# Reshaping a minibinder against a Lysobacter STAS/SEC14 protein

A tryptophan, the largest of the side chains, marks the binding site on this target, a STAS/SEC14 domain-containing protein from Lysobacter. It belongs to a mostly hydrophobic surface of helices and loops, interspersed with charged residues.

Target sequence: MVIEILQVAPHVAAFHFTGQLTGEDYDTCIGAVETKLSLNPRIGIFTDLTGLTGMSAEAMAKDVRYGLGKLGELKRFARSAMVTEREWLARVSSFTGMLVPGIELQTFEPAERDAAMAWVSRPIAPH

Starting 64-residue minibinder: DDDENAAEVVALAVHLVVLFYIGGFTEDEVREVFEEIDDDDPEFAPLKKLVLEPAIKFLKELNQ

A model of the two together, with the target as the first chain:
Amino acid sequence: MVIEILQVAPHVAAFHFTGQLTGEDYDTCIGAVETKLSLNPRIGIFTDLTGLTGMSAEAMAKDVRYGLGKLGELKRFARSAMVTEREWLARVSSFTGMLVPGIELQTFEPAERDAAMAWVSRPIAPH
Amino acid sequence: DDDENAAEVVALAVHLVVLFYIGGFTEDEVREVFEEIDDDDPEFAPLKKLVLEPAIKFLKELNQ
Repeated sequence: MVIEILQVAPHVAAFHFTGQLTGEDYDTCIGAVETKLSLNPRIGIFTDLTGLTGMSAEAMAKDVRYGLGKLGELKRFARSAMVTEREWLARVSSFTGMLVPGIELQTFEPAERDAAMAWVSRPIAPH
Repeated sequence: DDDENAAEVVALAVHLVVLFYIGGFTEDEVREVFEEIDDDDPEFAPLKKLVLEPAIKFLKELNQ
């Protein structure tokens, strides 16, 4: 299940995932992200992963296809904040952020959720 | 720039591995997901291979 968080900065797309993510849940995320991209040259993504237990193969296939279609313009995703209790994700995120200049990726513990939203909501320099 | 595109491929592979791992996907299930994506698109086929191989390698490391 996905819940879109609507009280956010204009350049932020924000979601909370729980249980098993379905293909329809992913379509909701894509629609919200594309709306933000249509209005802003660069955006922030906020993702609360607390309570996410799984993903359907259909949801995963949609994510793969969407990601492949965004190659060449991933810099438009200027910031990504992930809220999770899974410490290993912080190490992975730090490594990834070093590989692609101009993209900031951070993980936050559940107690830091408000800080995560504040960080991703900061103004983003164009290009 | 080819270097910038290569970095994006790695970043995408890491993103997908996080989700595959959370979802409990096996290597075979990951390959099946990529096979379900339409291979008739000549722009996607080379990109699928470039992303799939690093994703499988990273997933194996996480499952250790």

Every structure and outcome here is a computational prediction, and none has been measured. Each candidate is made from the parent, the best design so far, and its changes carry forward only if it becomes the new parent.

## I37->V

The predicted affinity of the I37->V candidate, set against the starting design, comes out ahead. In the loop after the binder's second helix, isoleucine rests on target V64. Valine, one carbon smaller, keeps that contact and also meets target A61 and R65, perhaps because it lets the loop settle closer. This candidate becomes the parent.

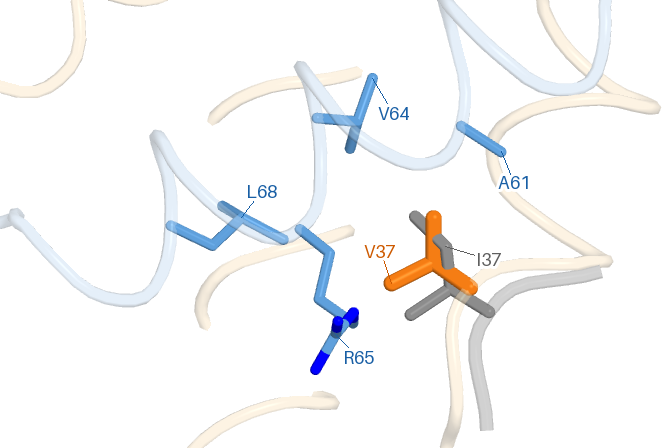
I37->V, with the old side chain in gray, the new one in orange, and target A61, V64, R65 and L68 in blue. Dashes in these pictures mark polar contacts in a single prediction; only those that persist from model to model count as bonds in the text.

## V18->I

The short version for V18->I: better predicted binding. Valine in the binder's first helix touches target V92, and isoleucine extends to M82 as well, plausibly filling spare hydrophobic space. Elsewhere, binder A7 gains contact with target V100, and binder F58 with target M98. The change is carried forward.

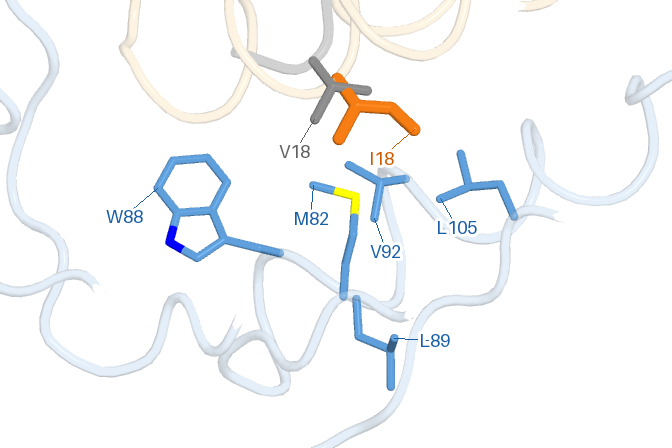
V18->I among target M82, W88, L89, V92 and L105.

## L62->D

For the effect of L62->D on binding, the computed call is strongly unfavorable. Near the end of the binder's third helix, leucine lies against target F95, with a backbone hydrogen bond to target R91. Aspartate trades both for contact and a hydrogen bond with target W88. Contacts along the binder's first helix also shift, suggesting that a charge in place of this leucine unsettles the wider interface.

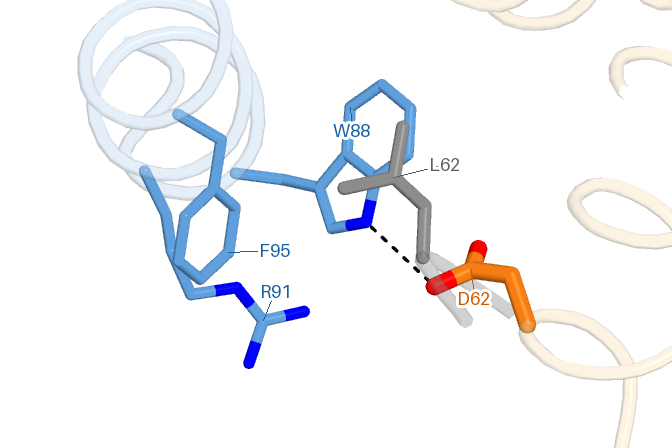
L62->D beside target W88, R91 and F95.

## D3->E

The predicted binding outcome for D3->E, compared with the parent, is a wash. Neither acid, at the start of the binder's first helix, makes lasting contact with the target, which probably explains the indifference. A new contact between binder L62 and target V92 brings no evident benefit, and the parent stays.

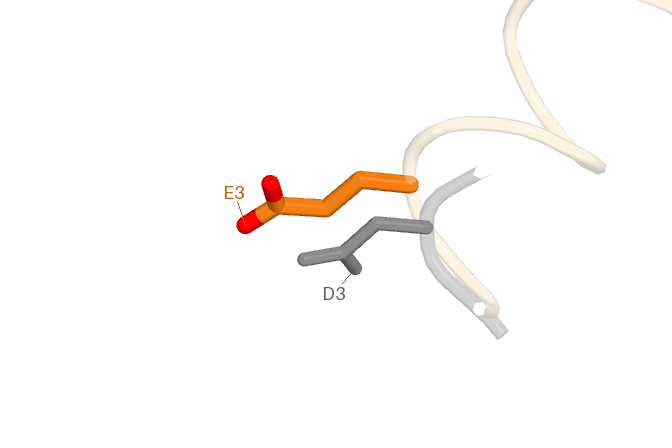
D3->E, with no target residue near enough to draw.

## I22->M

Once I22->M is made, the binder is expected to grip the target about as tightly as the parent does. Isoleucine, late in the first helix, only grazes target L49, L52, T84 and W88. Methionine sits more fully against L49, T84 and W88, but the cost of ordering its flexible chain may cancel the gain. Isoleucine is retained.

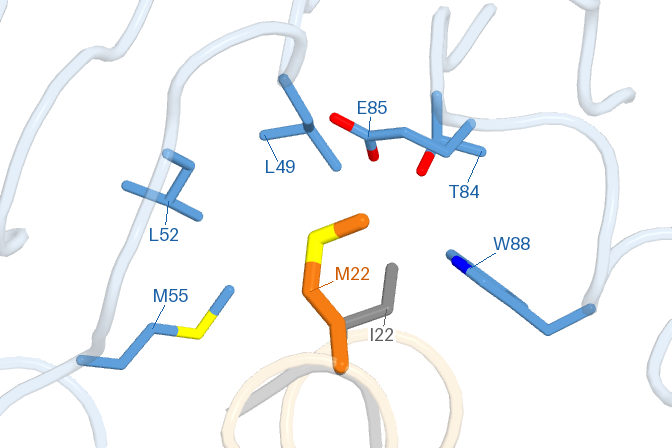
I22->M near target L49, L52, T84 and W88.

## F25->Y and L47->N

Were the binder to take on F25->Y and L47->N, the predicted result would be an improvement in binding. In the loop after the first helix, tyrosine preserves the ring's contacts with target M55, A57 and M60 and adds hydrogen bonds to the backbone of M55, S56 and A57. In the third helix, asparagine touches target L71 as leucine does.

Binder L19 also reaches target M82, while target R65 gains a backbone hydrogen bond with binder D38 and a salt bridge with binder D39. The new hydroxyl is an attractive explanation, but neither change is tested alone. Both enter the new parent.

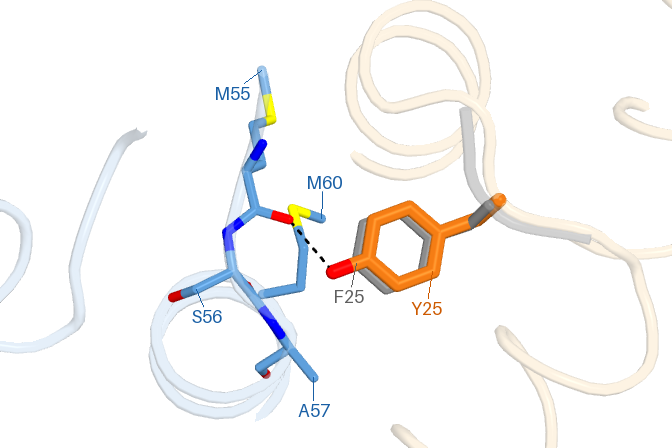
F25->Y beside target M55, S56, A57 and M60.

## H15->L and E43->R

With H15->L and E43->R, modelled affinity falls behind the parent's. Histidine in the binder's first helix forms a hydrogen bond to target D63, whereas leucine cannot, and merely brushes target L99 and L105. Binder position 43, in the third helix, has no stable target contact with either charge. Depriving D63 of its partner is a plausible cause, although the pairing leaves this unproven.

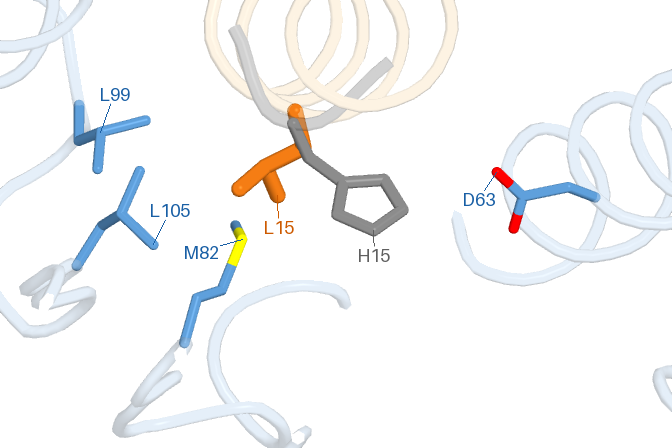
H15->L with target D63, M82, L99 and L105.

## V14->A

In brief, V14->A is predicted to weaken binding. Valine reaches from the binder's first helix to target F95 and M98, while alanine retains only F95. Binder Y25 also loses its packing against target A57. The valine's branches appear to supply useful bulk for this hydrophobic patch.

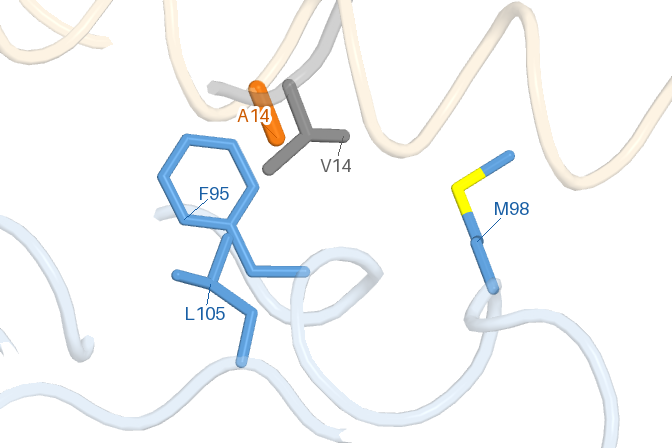
V14->A facing target F95, M98 and L105.

## V14->A and Y21->F

When V14->A and Y21->F are evaluated together, the computed verdict on binding is unfavorable. Alanine again gives up target M98 and now scarcely reaches F95. Farther along the first helix, tyrosine contacts target R91 and V92 and forms a hydrogen bond to R91; phenylalanine, lacking the hydroxyl, lies on W88 instead. Because V14->A is already a setback alone, the separate effect of Y21->F remains uncertain.

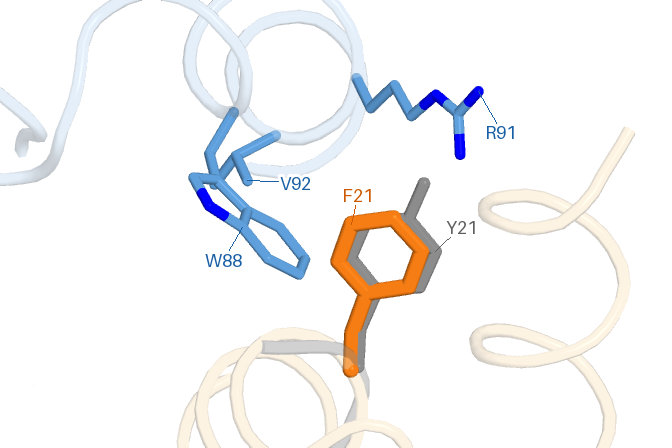
Y21->F near target W88, R91 and V92.

## E8->I and F20->Y

Relative to the parent, the predicted binding outcome for E8->I and F20->Y is a large loss. Both positions lie in the binder's first helix. In the parent, E8 forms hydrogen bonds to the backbone of target G72, L74 and K75, and F20 covers target M60 and V64.

The candidate cannot be placed reliably on the target, so its contacts are unknown. Isoleucine cannot reproduce the glutamate's hydrogen bonds, and tyrosine may push a hydroxyl into nonpolar surroundings. Either or both could be responsible.

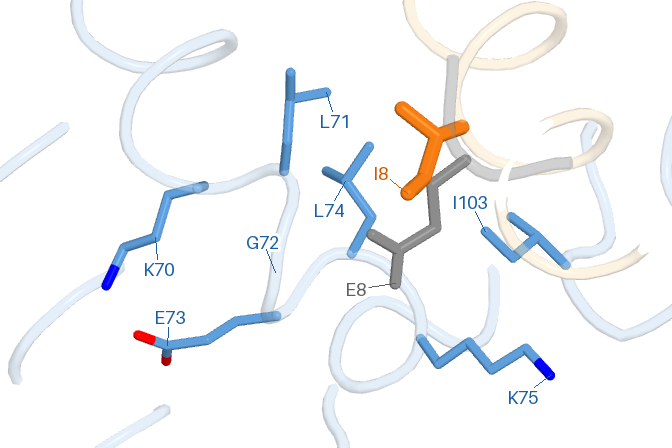
E8->I with target K70 through K75 and I103.

## F58->I

With F58->I in place, the binder is expected to hold the target more loosely than the parent does. Phenylalanine in the third helix meets target F95, whereas isoleucine finds no consistent partner. Binder V14 also loses target F95, so the ring may help organize this hydrophobic cluster.

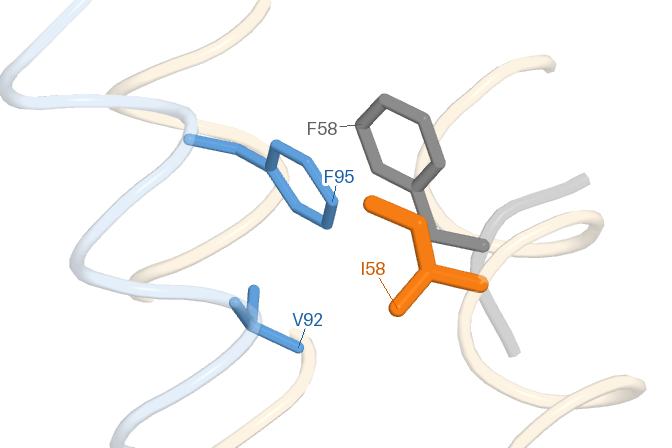
F58->I beside target V92 and F95.

## L12->H

Were the binder to adopt L12->H, the modelled result would be a severe loss of binding. Leucine in the first helix nestles against target G67, L68 and L71, where glycine's lack of a side chain leaves room. Histidine keeps G67 and L68 but loses L71, and binder L19, F20 and Y21 shed contacts too. A flat, polar ring seems poorly suited to this nonpolar spot.

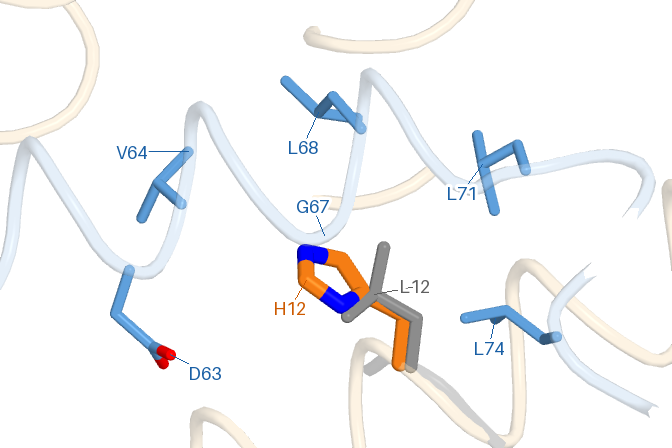
L12->H among target V64, G67, L68, L71 and L74.

## I22->E and N63->F

The computed affinity of the candidate carrying I22->E and N63->F trails the parent's. Isoleucine in the current parent leans on target W88. Glutamate touches target L49, forms hydrogen bonds to T84 and W88, and makes a salt bridge with R86. At the end of the binder's third helix, asparagine skims target R91, while phenylalanine makes no persistent contact.

Meanwhile, binder Y21 leaves target R91 and V92 for R86. The new polar bonds may not repay this rearrangement and the cost of stripping water from a charge, though neither change is isolated.

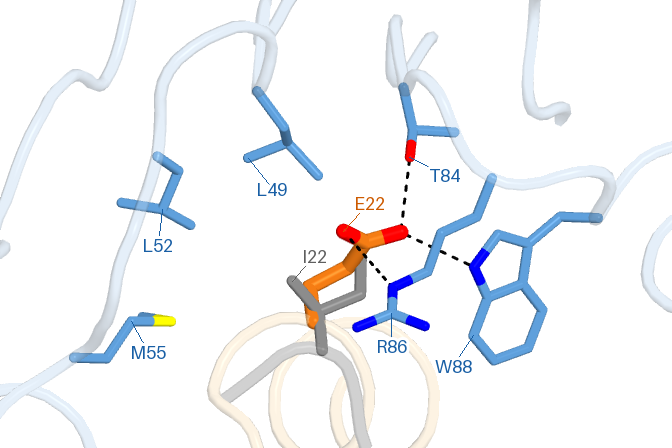
I22->E with target L49, T84, R86 and W88.

## F58->L

The short prediction for F58->L: likely worse binding. Leucine keeps the phenylalanine's contact with target F95 and adds M98, so the local contacts do not explain the result. Farther away, binder L19 loses target M82, and binder Y25 its packing against target A57. Since isoleucine also falls short here, the ring's size or shape probably matters beyond hydrophobicity.

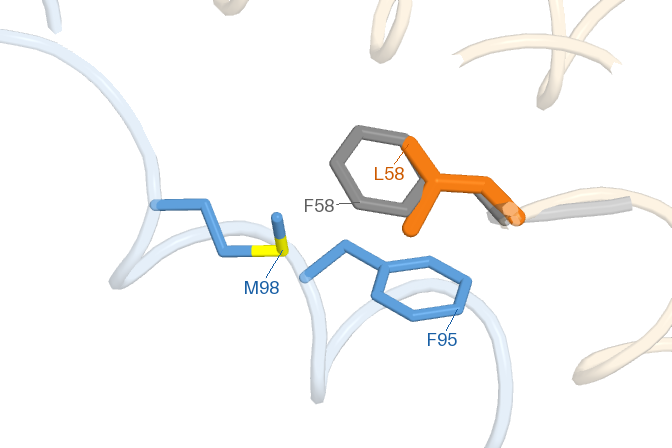
F58->L next to target F95 and M98.

## Y25->T

Assessed for its effect on binding, Y25->T is predicted to be highly unfavorable. Threonine retains target M60 but loses the tyrosine's packing against M55 and A57 and its hydrogen bonds to the target backbone. The salt bridge between binder D39 and target R65 also disappears. A hydroxyl apparently does little here without a long ring to position it and cover the surface.

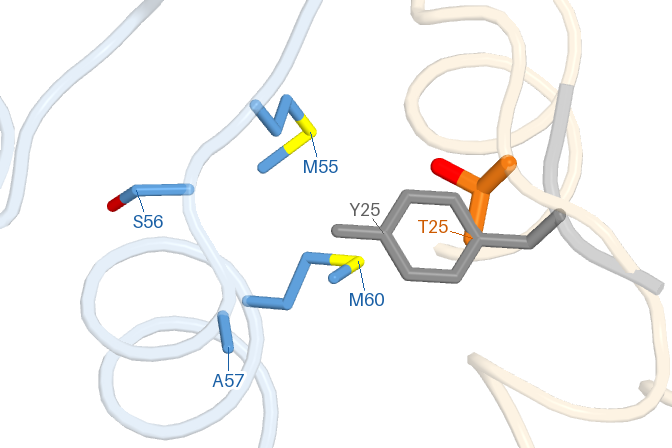
Y25->T near target M55, S56, A57 and M60.

## E4->D

Against the parent, the modelled binding outcome for E4->D is a draw. Glutamate, early in the binder's first helix, forms a salt bridge with target K75 that the shorter aspartate does not sustain. Binder F44 also loses target R65. The bridge seems to contribute little, as is common when water competes for the charges. The parent is kept.

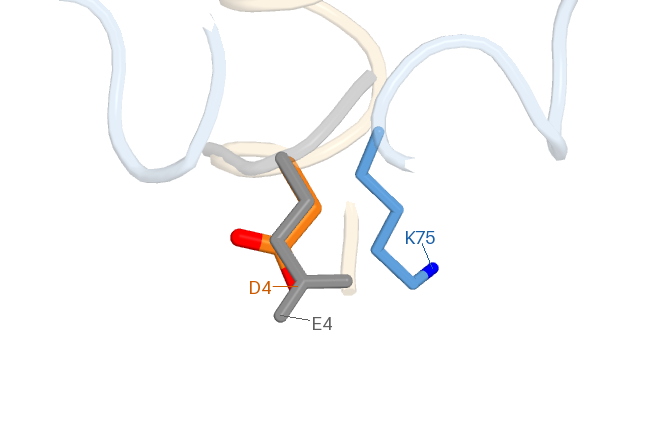
E4->D with target K75.

## F20->M

Once F20->M is made, the binder is predicted to grip far more loosely than the parent does. Phenylalanine spans target M60 and V64, while methionine reaches only M60. Neighboring binder L19 also loses target M60 and M82. The broad, rigid ring may support the surrounding packing in a way that a slender chain cannot.

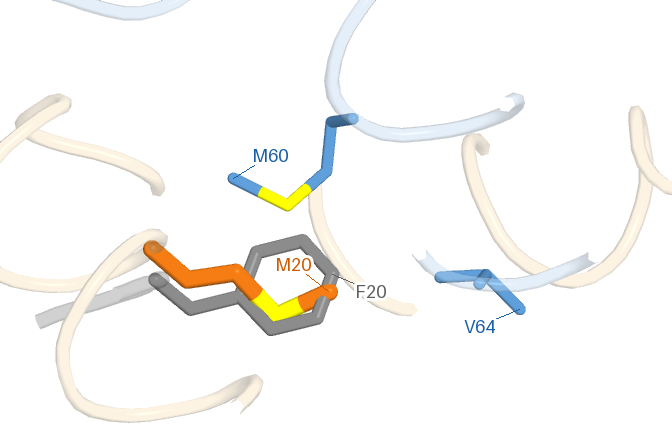
F20->M against target M60 and V64.

## The resulting design

The best design combines V18->I, F25->Y, I37->V and L47->N. It is predicted to bind far better than the starting design, and its interface is modelled with confidence.

Final sequence: DDDENAAEVVALAVHLVILFYIGGYTEDEVREVFEEVDDDDPEFAPNKKLVLEPAIKFLKELNQ

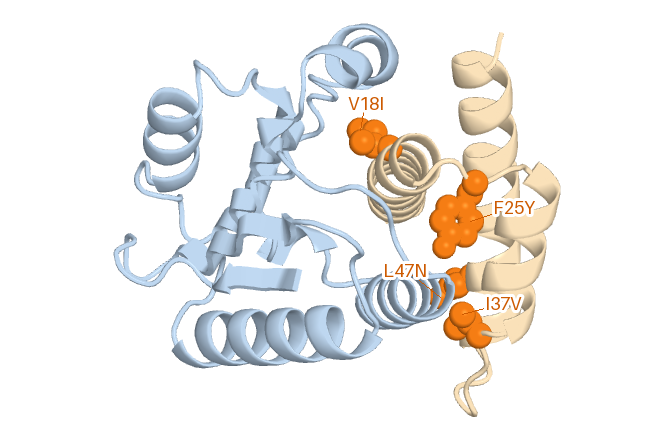
The final complex, with the target in pale blue, the binder in pale orange, and side chains that differ from the start as orange spheres.

## What this target wants from a binder

The predictions favor a closely fitted hydrophobic face on the binder's first helix. This means leucine at 12 for target G67, L68 and L71, valine at 14 for target F95 and M98, isoleucine at 18 for target M82 and V92, and phenylalanine at 20 for target M60 and V64. Beyond that helix, they favor binder F58 and L62 against target F95, and a compact valine at 37 beside target A61, V64 and R65.

Among polar groups, the predictions favor tyrosine at binder position 25, which combines packing with hydrogen bonds to the target backbone. Binder E8, bonded to the backbone of target G72, L74 and K75, and binder H15, bonded to target D63, also look worth keeping, though that evidence comes from paired changes. Binder positions 3, 4 and 22 tolerate the conservative changes tried.

The predictions argue against shrinking binder V14, replacing the rings at 20, 25 or 58 with nonaromatic side chains, and putting polar or charged groups at 12 or 62. Extra contacts alone do not guarantee better predicted binding: shape and polarity must also suit the patch they meet.